# Side-chain choices for an antibody Fv against nitrogen regulatory protein P-II

This site on bacterial nitrogen regulatory protein P-II mixes two kinds of chemistry. Its helices carry many acidic and basic side chains, while aliphatic residues lie among them and on the neighbouring strands. A binder has to cover nonpolar surface while compensating any charged group it strips of water.

Target sequence: MKKLEIVIQPEKLEDLKGILDDCQANGLMITNIMGYGNQKGHKKIYRGAEYSVNLLPKVKVETIVEPDTAEKIIKRVVDEIQTGTYGDGKIFVYEVQDAVRIRTGERGSNAL

Starting Fv: VH: QVQLVQSGAEVKKPGSSVKVSCKASGYTSTINQNSWVRQAPGQGLEYLGNIFAFFGVENYNEKFKGRVTITADKSTSTAYMELSSLRSEDTAVYYCARDDINLEIFKIDLVWGQGTMVTVSS VL: DVVMTQSPLSLPVTLGQPASISCRSSQSLVTSNGNNLLNWFQQRPGQSPRRLIYKASNRDSGVPDRFSGSGSGTDFTLKISRVEAEDVGVYYCMQDLEFLDTFGQGTKLEIK

The two are predicted to dock like this:
């Protein structure tokens, strides 16, 4: 099983949800975060000092899926989620060794 | 920036097997998909299958399932396609293609190899 | 399997005139986000294929403005506004909706 951590601009969340629905990803965890980035062309000058506007709201979406579903999600997200000229998106991929449903004790893919 | 170089042309007898290699050089991504496509003389493109080695996922065209095996060696950035039980109608140019998937800028770069002629004749 | 059907299969065109190639799929290629997962490829004589259009209407990098794609669902069109000598070759549509891609039969474009 794979865990995908997808970090995107907040305005892309609905597009991402559409992709995940099309790929039949079960269960999502959505977290609002602040991302640190260096945005070329968004620098400000104040009293002779240069400042970057570089702490931006992001959304982190996590889902745990089978490997073939992960492949499809990644291809769809990278192809369809526009990140602009500065590269505002990132996907982290993790191996998930096991999952356990607390109520039933079901393990692995059966706990999803 | 990625370049794909395929192994050289091969002449094979019916009933034998062929294994074509496809080596990627230059900047490559960890997340990539290698695909194999063939083209018989005077014919259109026919998709054989693909491998997404990072996930251990392989997909095969049902027409060739059981005869085609696609593998990848991550340490050498080389994909392989093996076609068994060759017939004269398997005479074709075999192309590899690679999607390099950049998870930081959300870009897919598609590159094709030069093709490998496989001739099956008695 | 998604079956892709092109027409015409042979297209003689006068230099400088427009050309139009149709592609029909046996299933809808539209995603829940409204993207159509249909690609167009060009294969010049003696060369490997080259992608021209992705997601039905987006030109790939380095593709001249005279190439355009349109259509949605099951019906798609590739247009060349003014055919040049370098446009001679075979054009293929390809669906990218499923894990396993499929090509149309190809359309051979020739200068008459």
């Amino acid at each position: 099983m794979k865990k995908l951590e997808i970090v995107i601009q907040p305005e892309k969340l609905e597009d991402l949800k559409g992709i995940l629905d099309d790929c039949q990803a079960n269960g999502l965890m959505i977290t609002n975060i602040m991302g640190y980035g260096n945005q070329k062309g968004h620098k400000k000058i104040y009293r002779g000092a240069e400042y970057s506007v570089n702490l931006l709201p992001k959304v982190k979406v996590e889902t745990i899926v089978e490997p073939d579903t992960a492949e499809k999600i990644i291809k769809r997200v990278v192809d369809e989620i526009q990140t602009g000229t500065y590269g505002d998106g990132k996907i982290f991929v993790y191996e998930v060794q096991d999952a356990v449903r607390i109520r039933t004790g079901e393990r692995g893919s059966n706990a999803l | 920036q990625v370049q794909l170089v395929q192994s050289g042309a091969e002449v094979k007898k019916p009933g034998s097997s062929v294994k074509v290699s496809c080596k990627a050089s230059g900047y490559t991504s960890t997340i990539n998909q290698n695909s194999w496509v063939r083209q018989a003389p005077g014919q259109g493109l026919e998709y054989l299958g693909n491998i997404f080695a990072f996930f251990g996922v392989e997909n095969y065209n049902e027409k060739f399932k059981g005869r085609v095996t696609i593998t990848a060696d991550k340490s050498t950035s080389t994909a392989y396609m093996e076609l068994s039980s060759l017939r004269s109608e398997d005479t074709a140019v075999y192309y590899c293609a690679r999607d390099d998937i950049n998870l930081e800028i959300f870009k897919i770069d598609l590159v094709w190899g030069q093709g490998t002629m496989v001739t099956v004749s008695s | 399997d998604v079956v892709m059907t092109q027409s015409p299969l042979s297209l003689p065109v006068t230099l400088g005139q427009p050309a139009s190639i149709s592609c029909r799929s046996s299933q809808s290629l539209v995603t829940s986000n409204g993207n159509n997962l249909l690609n167009w490829f060009q294969q010049r004589p003696g060369q490997s294929p080259r992608r021209l259009i992705y997601k039905a209407s987006n030109r790939d990098s380095g593709v001249p403005d005279r190439f355009s794609g349109s259509g949605s669902g099951t019906d798609f069109t590739l247009k060349i506004s003014r055919v040049e000598a370098e446009d001679v070759g075979v054009y293929y549509c390809m669906q990218d909706l499923e894990f396993l891609d499929t090509f149309g039969q190809g359309t051979k474009l020739e200068i008459k």

None of these binders has been made or assayed, so the structures and binding effects are all predictions. Numbering runs sequentially along each chain and follows no antibody scheme.

## The heavy-chain aromatics

The heavy-chain p.Phe52Leu variant is one to drop, as it is predicted to bind worse than the starting design. Phe52 in CDR-H2 lies against target Glu71 and Lys75. The leucine variant yields no reliable bound model, so its contacts are unknown, but a flat ring may cover those long side chains better.

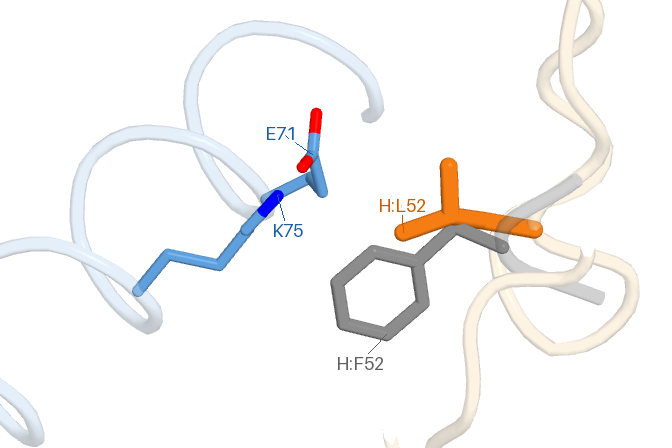
Heavy-chain p.Phe52Leu, with the old side chain in gray, the new one in orange, and target Glu71 and Lys75 in blue. Here and below, any dashes link polar atoms that lie close in one sampled model; the text follows the consensus of the predictions, so the two can differ.

What heavy-chain p.Phe106Ile does to predicted binding is reduce it sharply. Phe106 in CDR-H3 occupies a pocket formed by target Ile8, Val77, Val78, Ile81, Thr83, Gly89, Lys90 and Ile91. This variant cannot be placed with confidence either. Isoleucine is also hydrophobic, so the loss suggests that size and shape matter here.

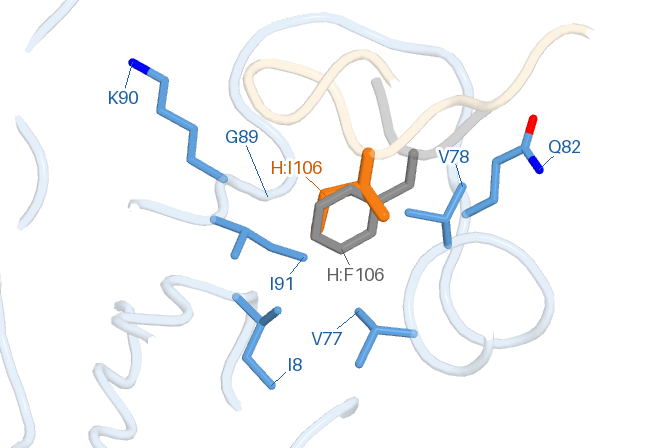
Heavy-chain p.Phe106Ile among target Ile8, Val77, Val78 and Ile91.

## Along the helix from target Glu71 to Glu80

With light-chain p.Leu37Tyr, the Fv is predicted to rank above the starting design, and it becomes the running best. Leu37 in CDR-L1 only grazes target Arg76 and Glu80, whereas tyrosine rests against both and hydrogen-bonds to Glu80. Its reach and polar tip seem to suit this charged surface, outweighing lost light-chain contacts with target Asp15, Gly18 and Asp68.

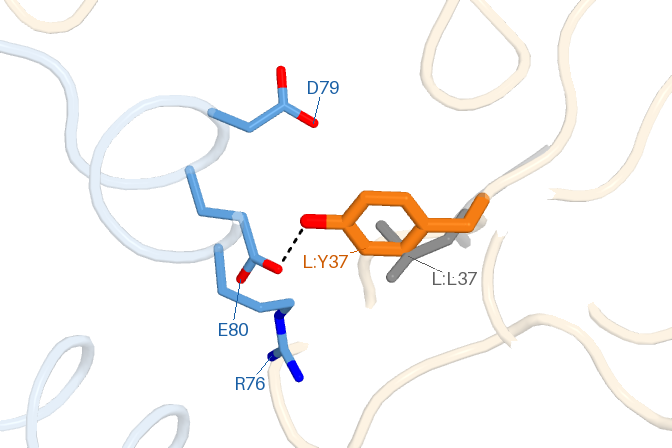
Light-chain p.Leu37Tyr beside target Arg76, Asp79 and Glu80.

The heavy-chain p.Ile108Leu variant is a drop, with weaker modelled binding. Ile108 in CDR-H3 touches target Val78, and leucine keeps that contact while adding Asp79. However, heavy-chain Phe55 loses target Pro67, and heavy-chain Phe106 loses target Thr83. A nonpolar group beside a carboxylate probably offers little in return.

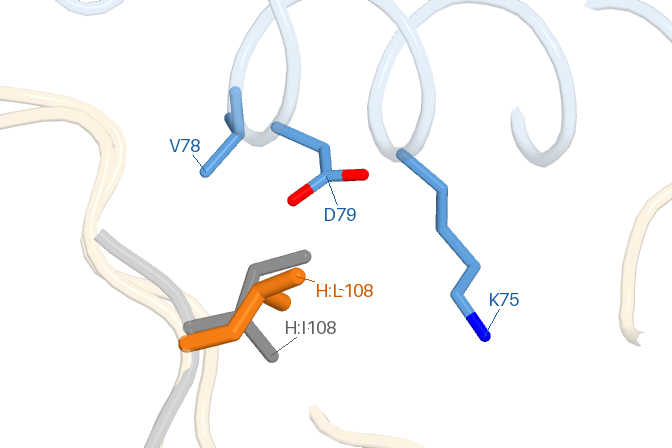
Heavy-chain p.Ile108Leu beside target Lys75, Val78 and Asp79.

What heavy-chain p.Gln33Asp does to computed binding is essentially nothing, so the running best stays. In that design, Gln33 in CDR-H1 hydrogen-bonds to target Lys75. Aspartate lies against the lysine and forms a salt bridge, but it also sits near the negative charge of target Glu71. Attraction and repulsion plausibly cancel.

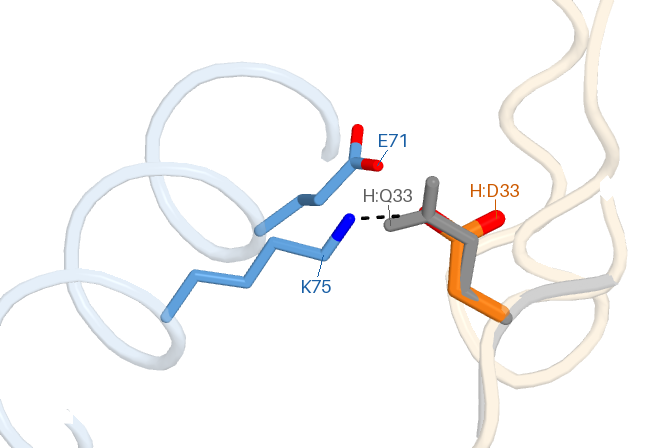
Heavy-chain p.Gln33Asp with target Glu71 and Lys75.

With heavy-chain p.Gln33Asp + p.Ile108Arg, the binder is expected to rank above the running best, and both mutations carry forward. Asp33 makes the same trade as before. Arg108 retains isoleucine's contact with target Val78, runs alongside Lys75 despite their like charges, and forms a salt bridge with Asp79. Heavy-chain Asn50 gains a hydrogen bond to target Glu71 and light-chain Tyr37 reaches target Asp79, while heavy-chain Phe55 leaves target Pro67.

Since Asp33 alone is neutral, arginine probably makes the difference, its aliphatic stem covering the valine and its charged tip meeting the acid. Whether it needs Asp33 to help offset target Lys75 is untested.

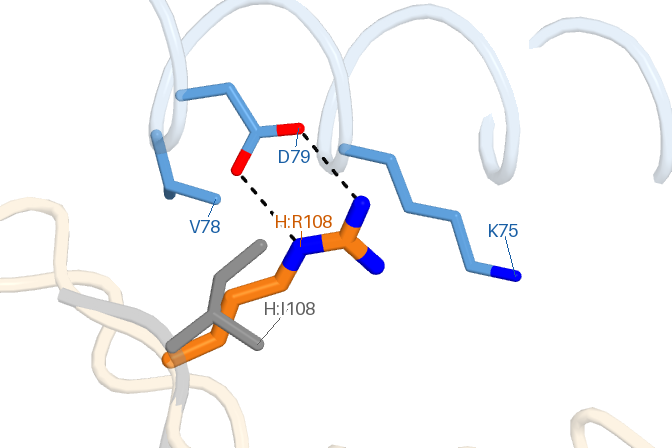
Heavy-chain p.Ile108Arg with target Lys75, Val78 and Asp79.

## The pocket and strand under CDR-H3

The heavy-chain p.Phe106Tyr variant gets dropped, since it is predicted to bind worse. Tyrosine keeps phenylalanine's pocket contacts except target Thr83, and adds hydrogen bonds to the backbone of target Val7 and Lys90. Those bonds may not repay the cost of desolvating a hydroxyl and fitting it into a largely nonpolar space.

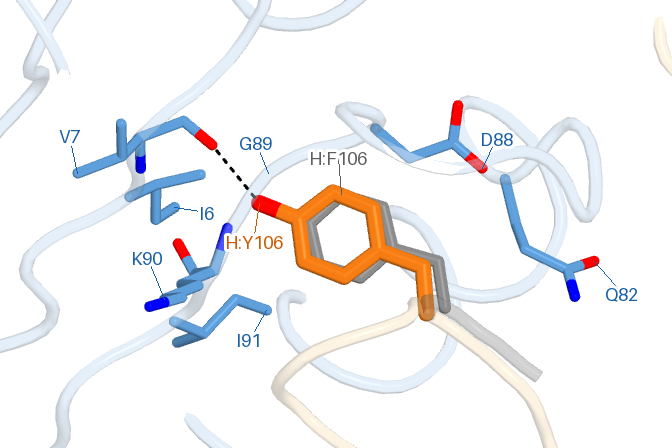
Heavy-chain p.Phe106Tyr near target Val7, Gly89, Lys90 and Ile91.

What heavy-chain p.Leu103Glu + p.Phe106Asn does to modelled binding is reduce it greatly. In the running best, Leu103 touches target Ile91 and shares a backbone-to-backbone hydrogen bond with it, while Phe106 fills the pocket. No dependable pose emerges for the variant. Two polar replacements likely suit this hydrophobic patch poorly, though their effects cannot be separated.

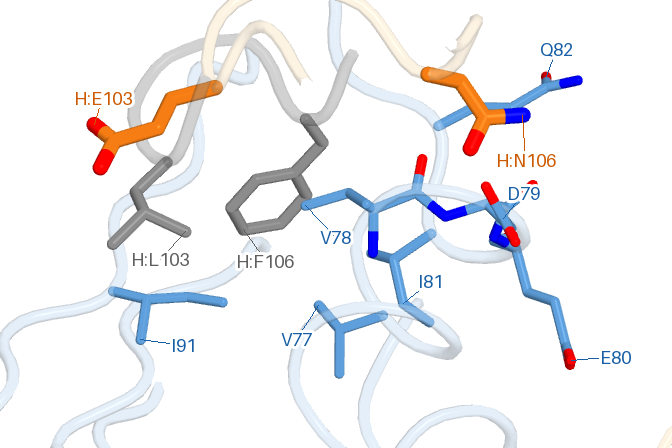
Heavy-chain p.Leu103Glu + p.Phe106Asn laid onto the earlier design's pose, with target Val77, Val78, Ile81 and Ile91.

With heavy-chain p.Glu104Asn + p.Phe106Trp, predicted binding falls far below the running best. Glu104 lies against target Lys90, which asparagine hardly reaches. Tryptophan picks up target Gln82 and Asp88, with hydrogen bonds to Gln82 and Gly89, but gives up Ile8, Val78, Thr83 and Ile91. The backbone bond from heavy-chain Leu103 to target Ile91 also disappears. The indole may be too large to seat properly, although Asn104 could share the blame.

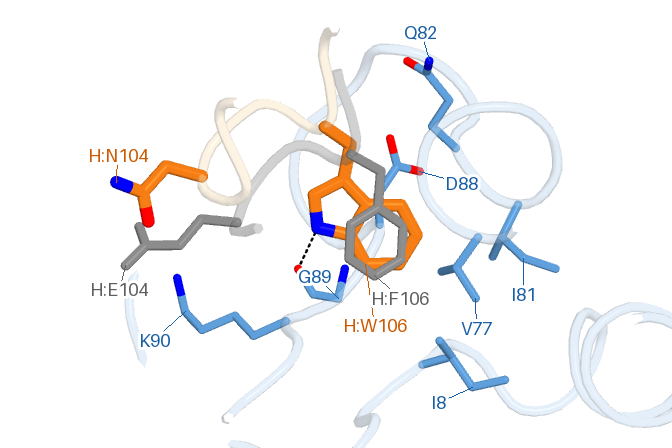
Heavy-chain p.Glu104Asn + p.Phe106Trp with target Ile81, Gln82, Asp88, Gly89 and Lys90.

## CDR-H2 and the length of the helix

The heavy-chain p.Phe55Leu variant is a keeper: it is predicted to bind better and becomes the running best. Phe55 in CDR-H2 contacts target Lys2, Ala70, Glu71, Ile74 and Val93, and leucine retains all but Val93. Heavy-chain Asn59 gains a hydrogen bond to target Glu71 and light-chain Asn33 settles against target Asp15, while heavy-chain Phe52 loses target Lys75. The local contacts do not explain the gain, but a smaller side chain may let the surrounding loops sit better.

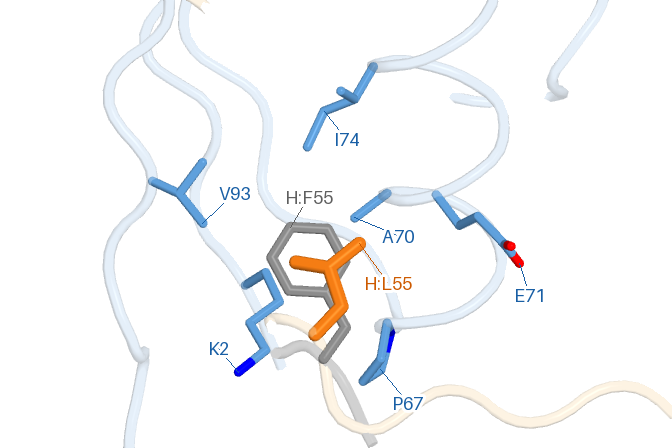
Heavy-chain p.Phe55Leu among target Lys2, Ala70, Glu71, Ile74 and Val93.

What heavy-chain p.Phe106Met + p.Arg108Met does to expected binding is reduce it. Met106 stays in the pocket and adds target Gln82, but loses Ile8, Thr83 and Ile91. Met108 touches target Val78 and Asp79 without arginine's salt bridge, although light-chain Lys55 now forms one with that aspartate. Poorer pocket filling, the missing charge, or both could be responsible.

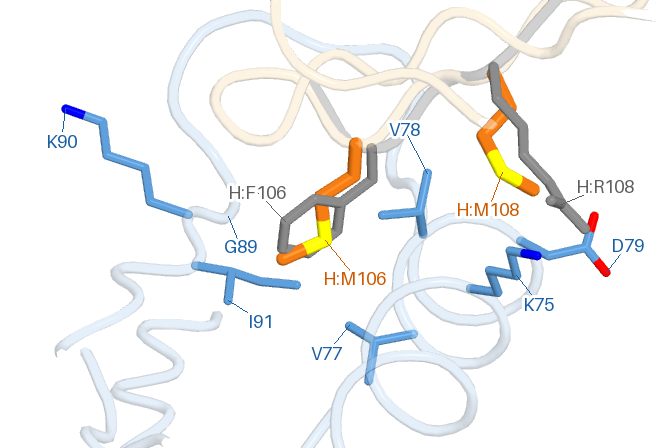
Heavy-chain p.Phe106Met + p.Arg108Met with target Lys75, Val77, Val78, Asp79 and Lys90.

With heavy-chain p.Phe52Pro + p.Arg108Gln, the binder is computed to rank far below the running best. Proline still touches target Glu71, but glutamine only brushes Lys75 and abandons Val78 and Asp79. The Fv shifts, and heavy-chain Asp33 loses its salt bridge to target Lys75. New hydrogen bonds from the backbone of heavy-chain Ala53 and Phe54 to target Glu71 apparently fail to compensate. Proline may reshape CDR-H2, but neither mutation is tested alone.

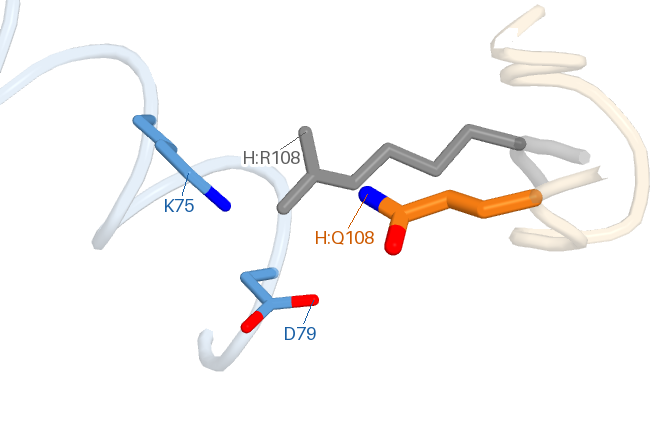
Heavy-chain p.Arg108Gln with target Lys75 and Asp79, the old binder laid onto the new pose.

## CDR-L1 and target Glu80

The heavy-chain p.Phe52Tyr + light-chain p.Tyr37Leu variant is a drop, with far weaker predicted binding. Heavy-chain Tyr52 contacts target Glu71, as phenylalanine does. Light-chain Leu37 loses tyrosine's packing and hydrogen bond with target Glu80 and scarcely reaches Arg76. That fits the earlier preference for tyrosine at this position, though the added hydroxyl in the heavy chain may also cost something.

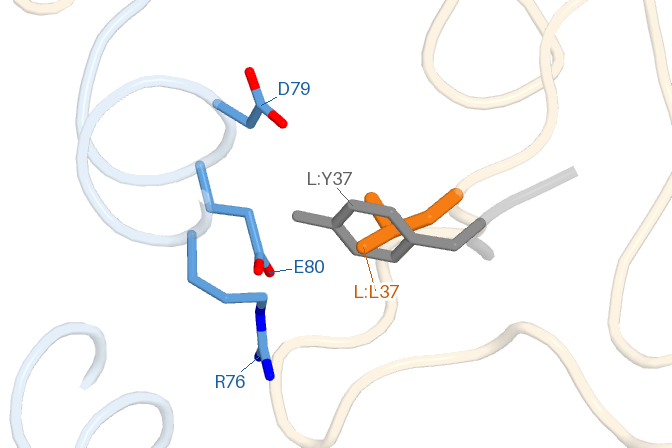
Light-chain p.Tyr37Leu beside target Arg76, Asp79 and Glu80.

What light-chain p.Asn35Phe does to predicted binding is next to nothing, so it is not kept. Asn35 touches and hydrogen-bonds to target Glu80, and phenylalanine preserves only the packing. Light-chain Thr31 takes up a bond to Glu80 and light-chain Ser32 gains one to target Gly18, while light-chain Lys55 loses its bond to the target Asp79 backbone. These exchanges seem to balance.

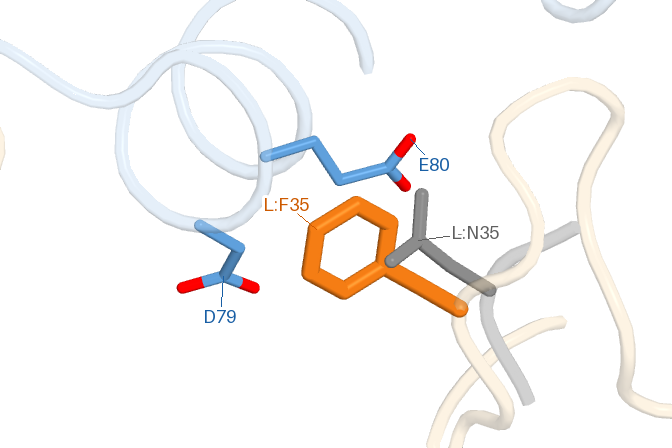
Light-chain p.Asn35Phe with target Asp79 and Glu80.

With light-chain p.Asn35Tyr, the binder is expected to rank alongside the running best, which stays in place. Tyrosine still lies against target Glu80, but hydrogen-bonds to its backbone and to target Gln82. Light-chain Thr31 and Asn33 also bond to Glu80, and light-chain Lys55 again loses its bond to target Asp79. The extra bonds bring no clear gain, perhaps because they only replace bonds to water.

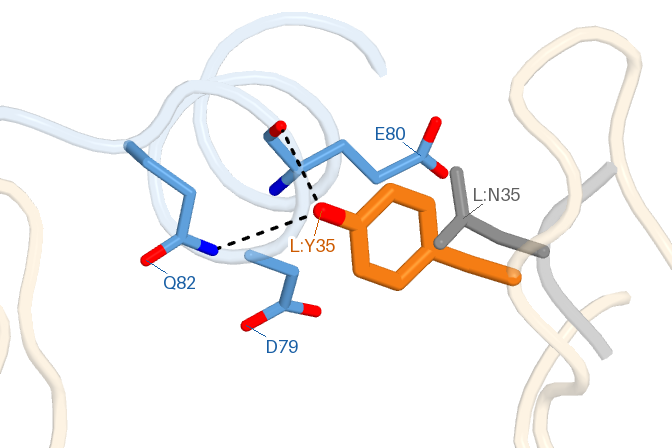
Light-chain p.Asn35Tyr with target Asp79, Glu80 and Gln82.

## The whole interface

The best design overall carries heavy-chain p.Gln33Asp + p.Phe55Leu + p.Ile108Arg with light-chain p.Leu37Tyr, and is predicted to bind far better than the start.

Final Fv: VH: QVQLVQSGAEVKKPGSSVKVSCKASGYTSTINDNSWVRQAPGQGLEYLGNIFAFLGVENYNEKFKGRVTITADKSTSTAYMELSSLRSEDTAVYYCARDDINLEIFKRDLVWGQGTMVTVSS VL: DVVMTQSPLSLPVTLGQPASISCRSSQSLVTSNGNNYLNWFQQRPGQSPRRLIYKASNRDSGVPDRFSGSGSGTDFTLKISRVEAEDVGVYYCMQDLEFLDTFGQGTKLEIK

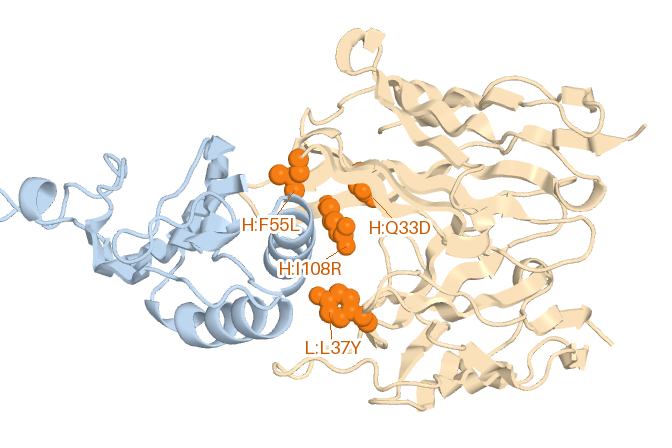
The final complex, with the target in pale blue, the binder in pale orange and the side chains that differ from the start as orange spheres.

The predictions favor phenylalanine at heavy-chain 106, in the pocket around target Ile8, Val77, Val78 and Ile91, with heavy-chain Leu103 paired to the adjacent strand. Along the helix, they favor side chains that combine packing with a polar tip: light-chain Tyr37 at target Arg76 and Glu80, and heavy-chain Arg108 across target Val78 and Asp79, accompanied by heavy-chain Asp33 at target Lys75. In CDR-H2, they prefer leucine to phenylalanine at 55 and the reverse at 52. Light-chain 35 accepts asparagine, phenylalanine or tyrosine about equally.

The changes to avoid, on these predictions, are altering the size or polarity of the pocket residue, putting leucine at light-chain 37, and leaving heavy-chain 108 without a positive charge for target Asp79.